Designing a minibinder against ribosome-binding factor A

The surface this binder covers on ribosome-binding factor A, from Acidobacteriota, spans several helices, strands and acidic loops, with hydrophobic side chains lying among charged ones. The binder has 75 residues and meets the target mainly through its second and third helices.

Target sequence: MSTHRLNNLAEQVRQVLSYALSFEMRDPGFDGVTITRVRLSPDLQFADVLFTELDDDTNPEVPIESFRRAKGALKRIVAQRVQMRRVPELRFHVDEDVVAERRIGKILETMHQNDDQADATDAASGETQE

Starting binder: QIDFFKYLLSQFKDDPELQKIAEQMLQKLRRYRRRVRRKPKSGAEAERRRRRVERQIMRQMQDAFNPVKFQKAQQ

Predicted complex (target, then binder):
Amino acid sequence: MSTHRLNNLAEQVRQVLSYALSFEMRDPGFDGVTITRVRLSPDLQFADVLFTELDDDTNPEVPIESFRRAKGALKRIVAQRVQMRRVPELRFHVDEDVVAERRIGKILETMHQNDDQADATDAASGETQE
Amino acid sequence: QIDFFKYLLSQFKDDPELQKIAEQMLQKLRRYRRRVRRKPKSGAEAERRRRRVERQIMRQMQDAFNPVKFQKAQQ
């Protein structure tokens, strides 16, 4: 299968899964999850589904377990909505590239923070409302 | 500090289906923040987290709605 066709299918799978997670799955373990990328093997045996959470300090055990429970339903959703010759087995992974990019961004902003001490005055009054 | 919730609701005020979906997403985000223990953050870290949350919400909204329809709502 050509690289362009494979990339188009991968994006279709990503969109279908992203919608299902947001609006069709009721498991609260998905509440903070974004699917960032899907990688299809060229033979369509596997789909690597990469995800992140909103908070980069969290242990991903909750969403991983939710994906494990939902794996069959998500596979069926892909089979029904994406035209593919074979329905791949779904494998779920934290998107480590995004996690690393976020850490680098924190470091770079910390290096610039010496000039932004004034922002702390608003943060002191901005305690989260519950 | 922009109240992102007000922005989303204002963008979808003329479409009850989109407004209902935005409210569901906000409820899910509130449940997530309660489950993930809140820790005090510096001003810079709080701002990075706010921007990340806003970007991820916008991506999820874009994925949930037809890209053409969502792009019109952003203009």

Every structure here is predicted, and every effect comes from comparing computed interfaces rather than from measurement. A script picks the replacements, and each mutant is compared with the parent, meaning the best design so far. Replacement positions always refer to the binder.

1. Problem: What happens with R to F at position 52 and N to A at position 66, both in the third helix? Solution: The pair is predicted to boost binding, and this mutant becomes the parent. Binder R52 makes a salt bridge to target D56 and a hydrogen bond to the L54 backbone, but sits near the target's positive R102. In a shifted pose, F52 nestles against target T52, L54, V98 and R102, plausibly trading repulsion for hydrophobic contact. Binder A66 only grazes target Q15, though its share cannot be separated.

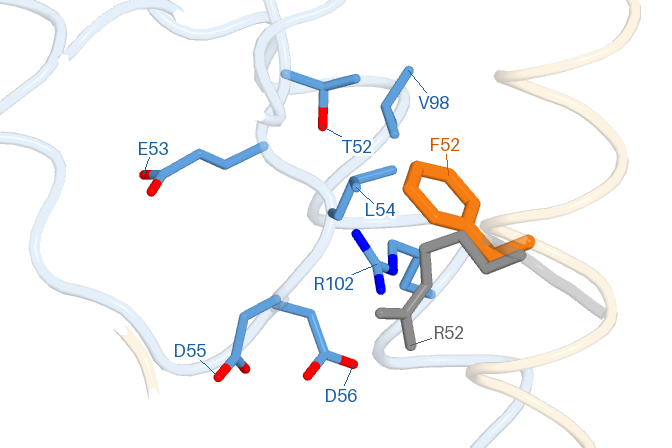
R to F at position 52, with the old side chain gray, the new one orange and target residues, including L54, D56 and R102, blue. Only one of the repeated predictions is pictured each time, with dashes for its possible hydrogen bonds; the text counts only contacts that most of the models share.

2. Problem: How do Q to M at position 56 and F to R at position 70 fare? Solution: The mutant is a far better predicted binder, and both replacements carry forward. Like the glutamine, binder M56 rests on target T34 and L54, but its flexible, nonpolar chain may suit the leucine better. Position 70 has no consistent contact before or after, so the contacts alone do not explain the size of the gain.

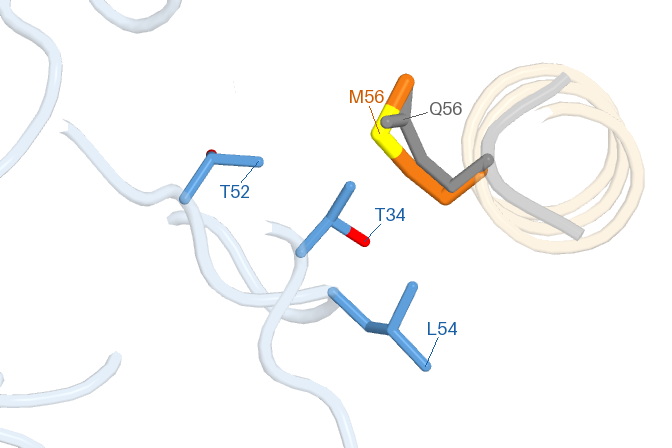
Q to M at position 56, beside target T34, T52 and L54.

3. Problem: What about M to R at position 56 with K to I at position 69? Solution: A much weaker binder is expected, so the parent stays. The mutant cannot be placed reliably on the target. In the parent, K69 has no lasting contact while M56 lies against target T34 and L54, where a charge could be costly to bury.

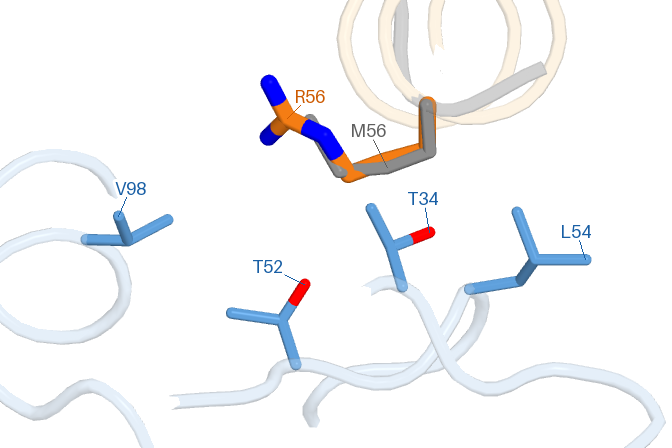
M to R at position 56, with target T34, T52, L54 and V98.

4. Problem: What follows from Y to R at position 32 and R to Y at position 59? Solution: Together they are predicted to diminish binding sharply, and are dropped. The parent's Y32, in the second helix, covers target D31, G32, E53, L54 and D55, hydrogen bonding to E53 and the D55 backbone. Its R59 bonds to the backbone of target T36. No convincing complex emerges, perhaps because arginine cannot reproduce the ring's broad fit.

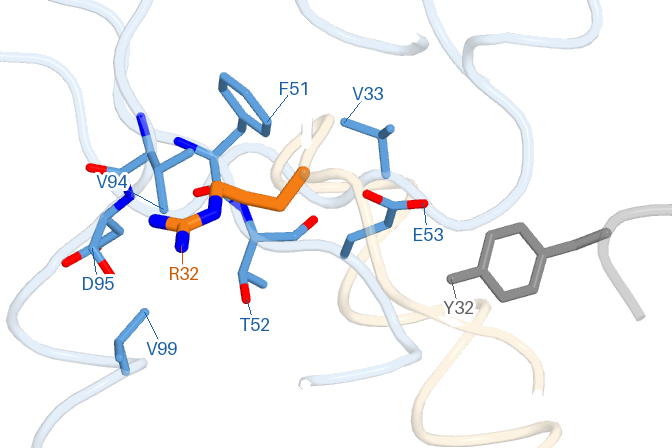
Y to R at position 32, overlaid on the parent's pose near target V33, F51, T52 and E53.

5. Problem: How does the second helix take K to I at position 28 and R to Q at position 31? Solution: This is a far poorer predicted binder. In the parent, K28 hydrogen bonds to the backbone of target S22 and leans on target D31, with which binder R31 forms a salt bridge. Removing both positive charges beside that aspartate may be why the mutant's placement is uncertain.

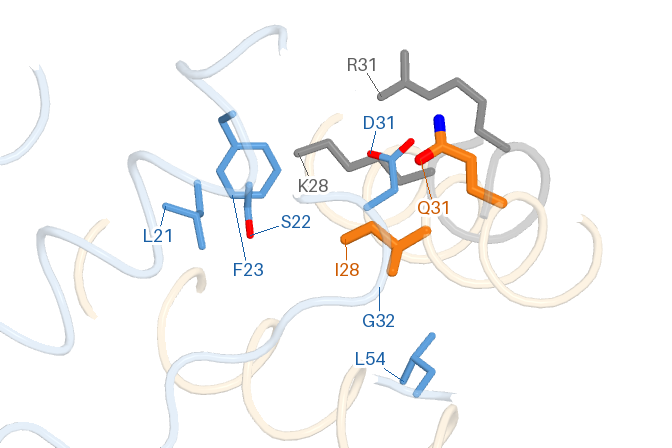
K to I at position 28 and R to Q at position 31, overlaid on the parent's pose by target S22, F23 and D31.

6. Problem: What comes of R to L at position 31 and D to L at position 63? Solution: The mutant is expected to be a far weaker binder, with no dependable pose. Leucine can make neither binder R31's salt bridge to target D31 nor binder D63's links to target R14 and S18. Either loss could matter, since these partners suit polar side chains.

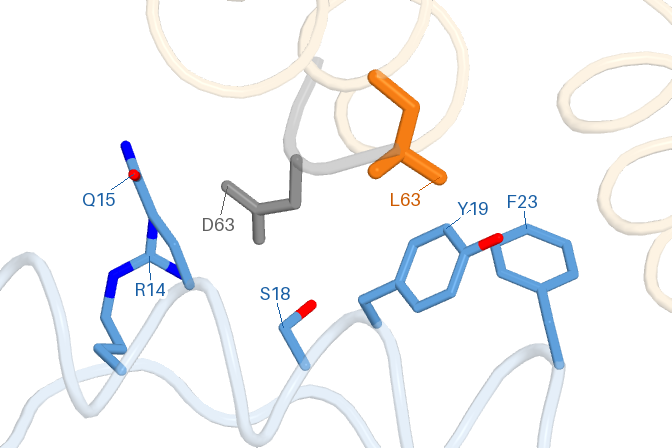
D to L at position 63, overlaid on the parent's pose near target R14, Q15 and S18.

7. Problem: What do Q to F at position 24 and A to L at position 64 do? Solution: They are predicted to diminish binding. Both positions touch target F23 before and after, and binder L64 also reaches target Y19. The contacts give no clear cause, though larger side chains may crowd this aromatic patch.

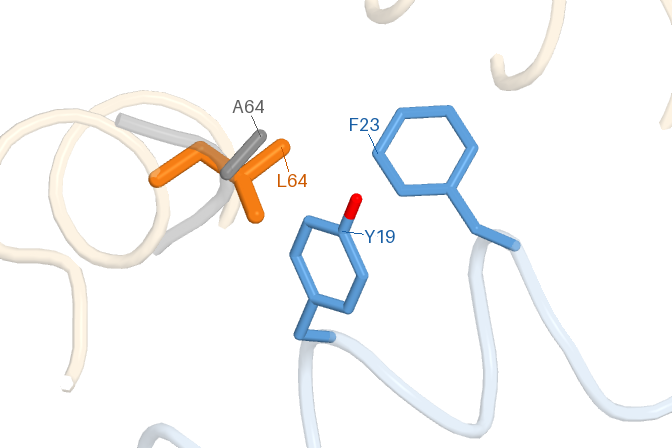
A to L at position 64, beside target Y19 and F23.

8. Problem: What is the effect of F to R at position 52 with M to F at position 56? Solution: The result is a poorer predicted binder. Binder R52 recovers its salt bridge to target D56, but gives up target T52 and V98 and again faces R102. Binder F56 keeps target L54 while exchanging T34 for G32. This fits a preference for a ring at position 52, although either replacement could contribute.

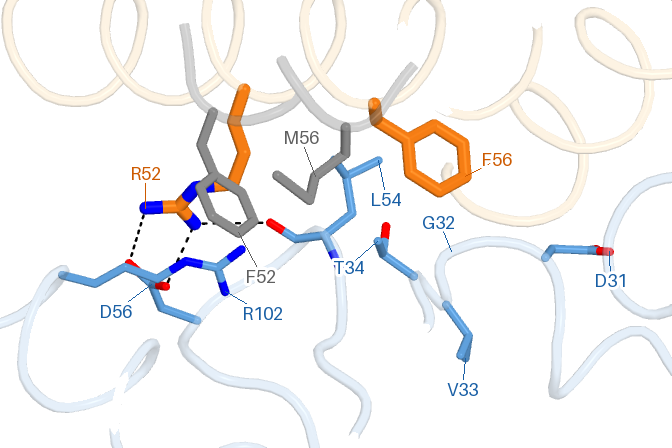
F to R at position 52 and M to F at position 56, among target G32, T34, L54, D56 and R102.

9. Problem: How do M to F at position 25 and R to L at position 59 compare with the parent? Solution: A weaker binder is expected. Binder F25 keeps target F23 and adds S22, while nearby binder K28 stops packing against that serine, hinting at crowding. At position 59, leucine loses the hydrogen bond to target T36 but also removes a positive charge near target R14, so its net effect is unclear.

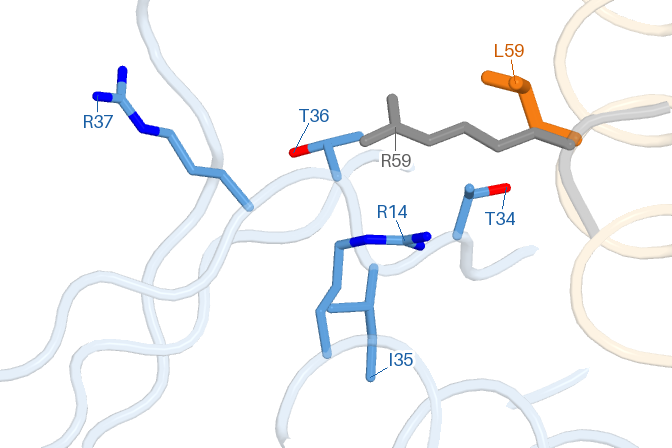
R to L at position 59, near target R14, T34 and T36.

10. Problem: What about V to I at position 36 and R to Y at position 51? Solution: This pair is predicted to diminish binding. In the binder's loop, I36 keeps target D55 and adds T58. On the third helix, Y51 finds no steady partner, whereas R51 pairs with target E109. Binder R38 also loses its salt bridge to target D56, so lost charge pairing may outweigh the added packing.

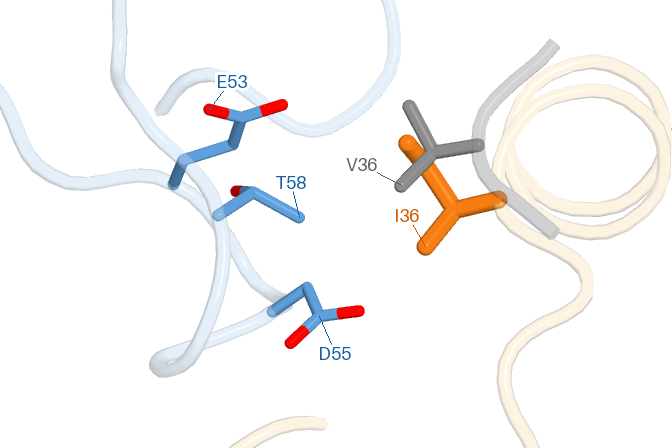
V to I at position 36, with target E53, D55 and T58.

11. Problem: Where do Y to L at position 32 and R to M at position 51 lead? Solution: They give a much poorer predicted binder, whose docking is unresolved. Leucine lacks the flat ring and hydroxyl that binder Y32 offers around target E53 and D55, and methionine cannot form a salt bridge with target E109. Hydrophobic character alone seems insufficient in at least one of these spots.

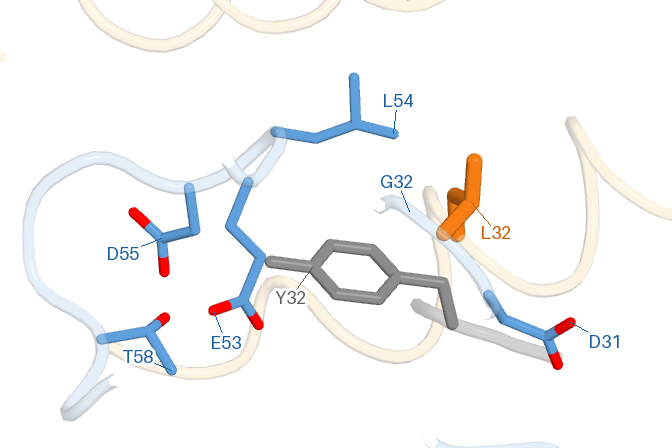
Y to L at position 32, overlaid on the parent's pose by target D31, E53, L54 and D55.

12. Problem: What happens with Y to G at position 32 and K to L at position 69? Solution: The mutant is expected to be a much weaker binder. Of the tyrosine's broad footprint, glycine retains only a faint brush with target L54. The pose moves, and binder K28 lets go of target S22 and D31. Position 69 has no steady contact either way, making the missing ring the likelier cause.

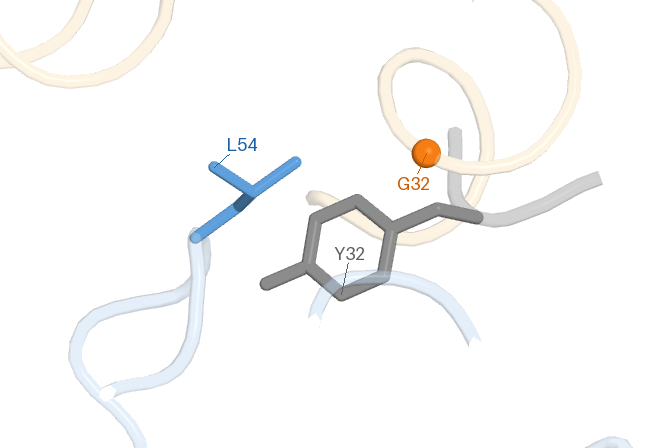
Y to G at position 32 near target L54, with the parent overlaid on the new pose.

13. Problem: How do K to P at position 28 and K to L at position 72 fare? Solution: They are predicted to diminish binding greatly, leaving no trustworthy pose. Proline removes the side chain that reaches target S22 and D31, and it may also kink the second helix. The parent's K72 has no regular target partner to lose.

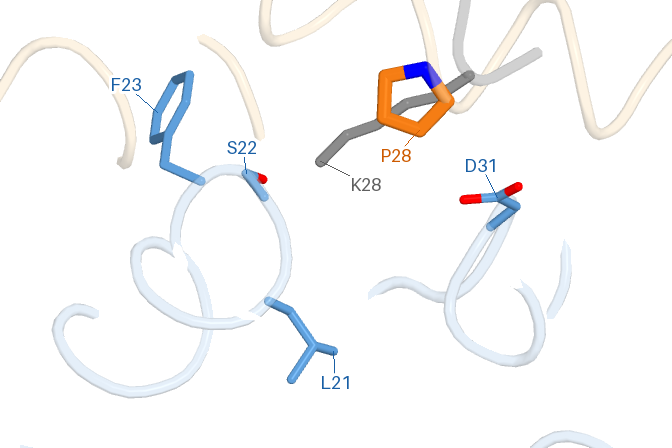
K to P at position 28, beside target L21, S22, F23 and D31.

14. Problem: What follows from R to H at position 31 and R to Q at position 35? Solution: This mutant is a far poorer predicted binder. The parent's R31 pairs with target D31, and its R35 rests on target V62. Both new side chains are shorter and largely uncharged, which may suit this acidic region badly, but the modelled complex is too uncertain to show how.

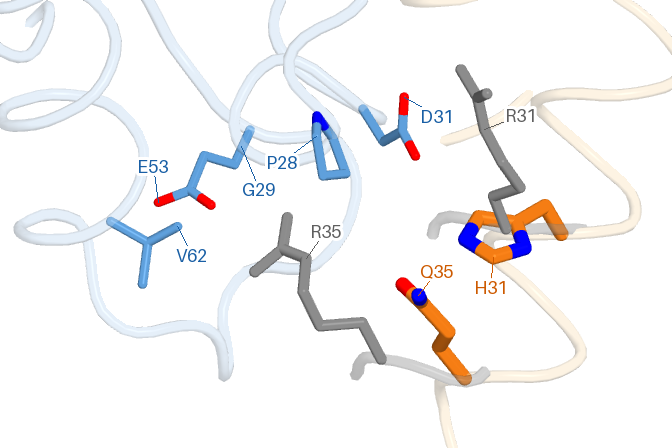
R to H at position 31 and R to Q at position 35, with target P28, D31 and V62.

15. Problem: What do Y to S at position 32 and R to H at position 59 bring? Solution: A far weaker binder is expected, and no pose is well supported. Serine keeps a hydroxyl but lacks the ring that spans target D31 and L54, while histidine may fall short of target T36. The other mutants at position 32 point to the lost ring as a common cause, though none changes it alone.

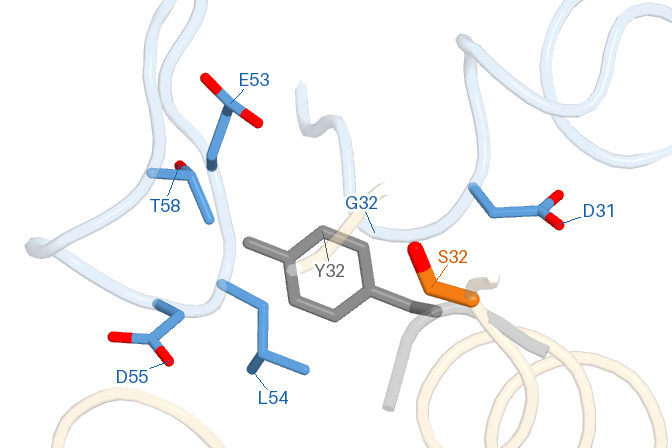
Y to S at position 32, among target D31, G32, E53, L54 and D55.

16. Problem: What is the effect of R to Q at position 38 and F to V at position 52? Solution: The pair is predicted to diminish binding severely, and the binder has no clear placement. The parent's loop residue R38 forms salt bridges with target D55, D56 and D57, which neutral glutamine cannot do. Valine is hydrophobic but probably too small to stretch from target L54 to V98 as binder F52 does.

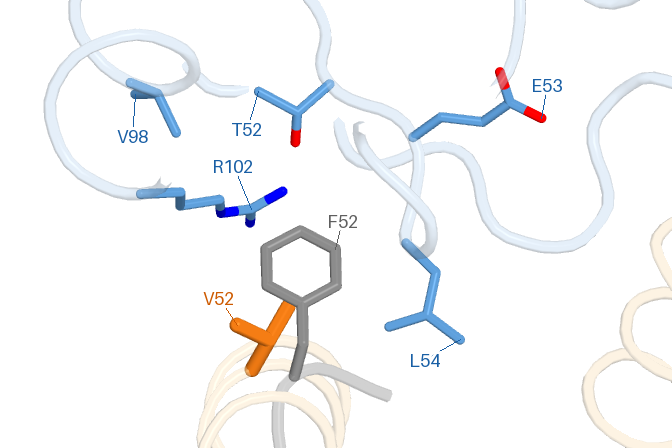
F to V at position 52, with target T52, L54, V98 and R102.

17. Problem: What comes of M to K at position 25 and P to V at position 67? Solution: The mutant is a better predicted binder and becomes the parent. Binder M25 rests on target F23, whereas K25 hydrogen bonds to target S22. Binder V67 settles against target Q15 and Y19, where proline has no steady contact, and binder D63 now touches Q15 too. Removing proline may also steady the third helix, but the credit cannot be divided.

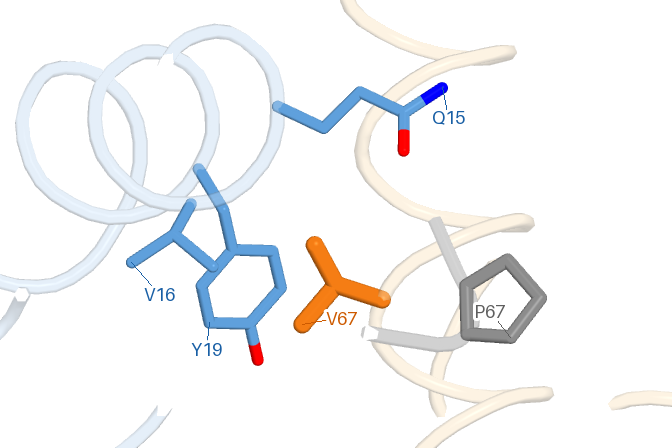
P to V at position 67 by target Q15, V16 and Y19, with the parent overlaid on the new pose.

18. Problem: How do F to Y at position 12 and R to L at position 59 fare? Solution: A stronger binder is expected, and both replacements are kept. Position 12, in the first helix, has no consistent contact in either form. Binder L59 gives up the bond to target T36 and only skims R14, T34 and I35, but may relieve repulsion from R14. The same leucine appears in mutant 9, so the accompanying replacement or the changed parent seems to matter.

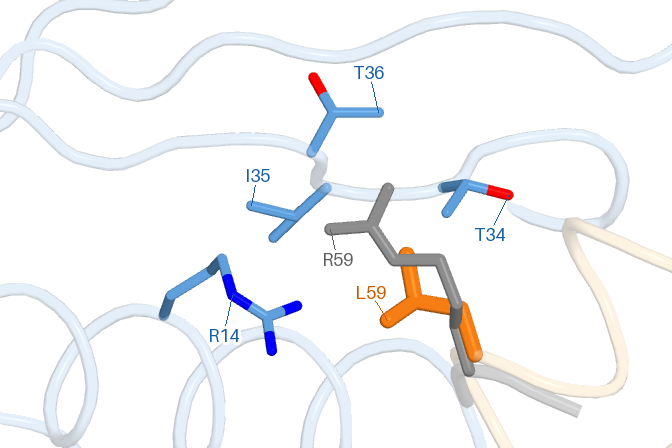
R to L at position 59, beside target R14, T34, I35 and T36.

Mutant 18 is the best design overall, a far better predicted binder than the start, with a confidently modelled interface. It carries Y12, K25, F52, M56, L59, A66, V67 and R70.

Final binder: QIDFFKYLLSQYKDDPELQKIAEQKLQKLRRYRRRVRRKPKSGAEAERRRRFVERMIMLQMQDAFAVVKRQKAQQ

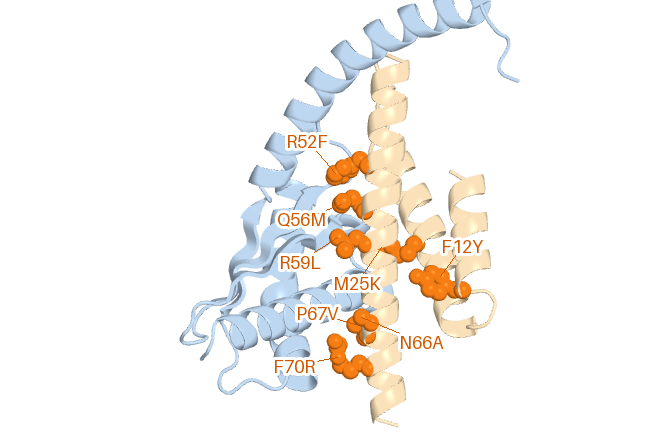
The whole final complex, with the target pale blue, the binder pale orange and side chains that differ from the start as orange spheres.

What does this target want from a binder? Because the replacements come in pairs, preferences at single positions are inferences. The predictions favor a hydrophobic center around target L54, built from tyrosine at binder position 32, an aromatic ring at 52 and a flexible, nonpolar methionine at 56. Further along the third helix, they favor a small residue at 64 and valine over proline at 67, both facing target Y19.

Around that center, the predictions favor matched charges and hydrogen bonds: binder K25, K28 and R31 toward target S22 and D31, binder R38 toward the target's acidic loop from D55 to D57, binder R51 toward target E109, and binder D63 toward target R14 and S18. They argue against stripping those charges, shrinking the rings at 32 or 52, putting arginine at 52 or 56, placing proline at 28, or adding bulk around target F23.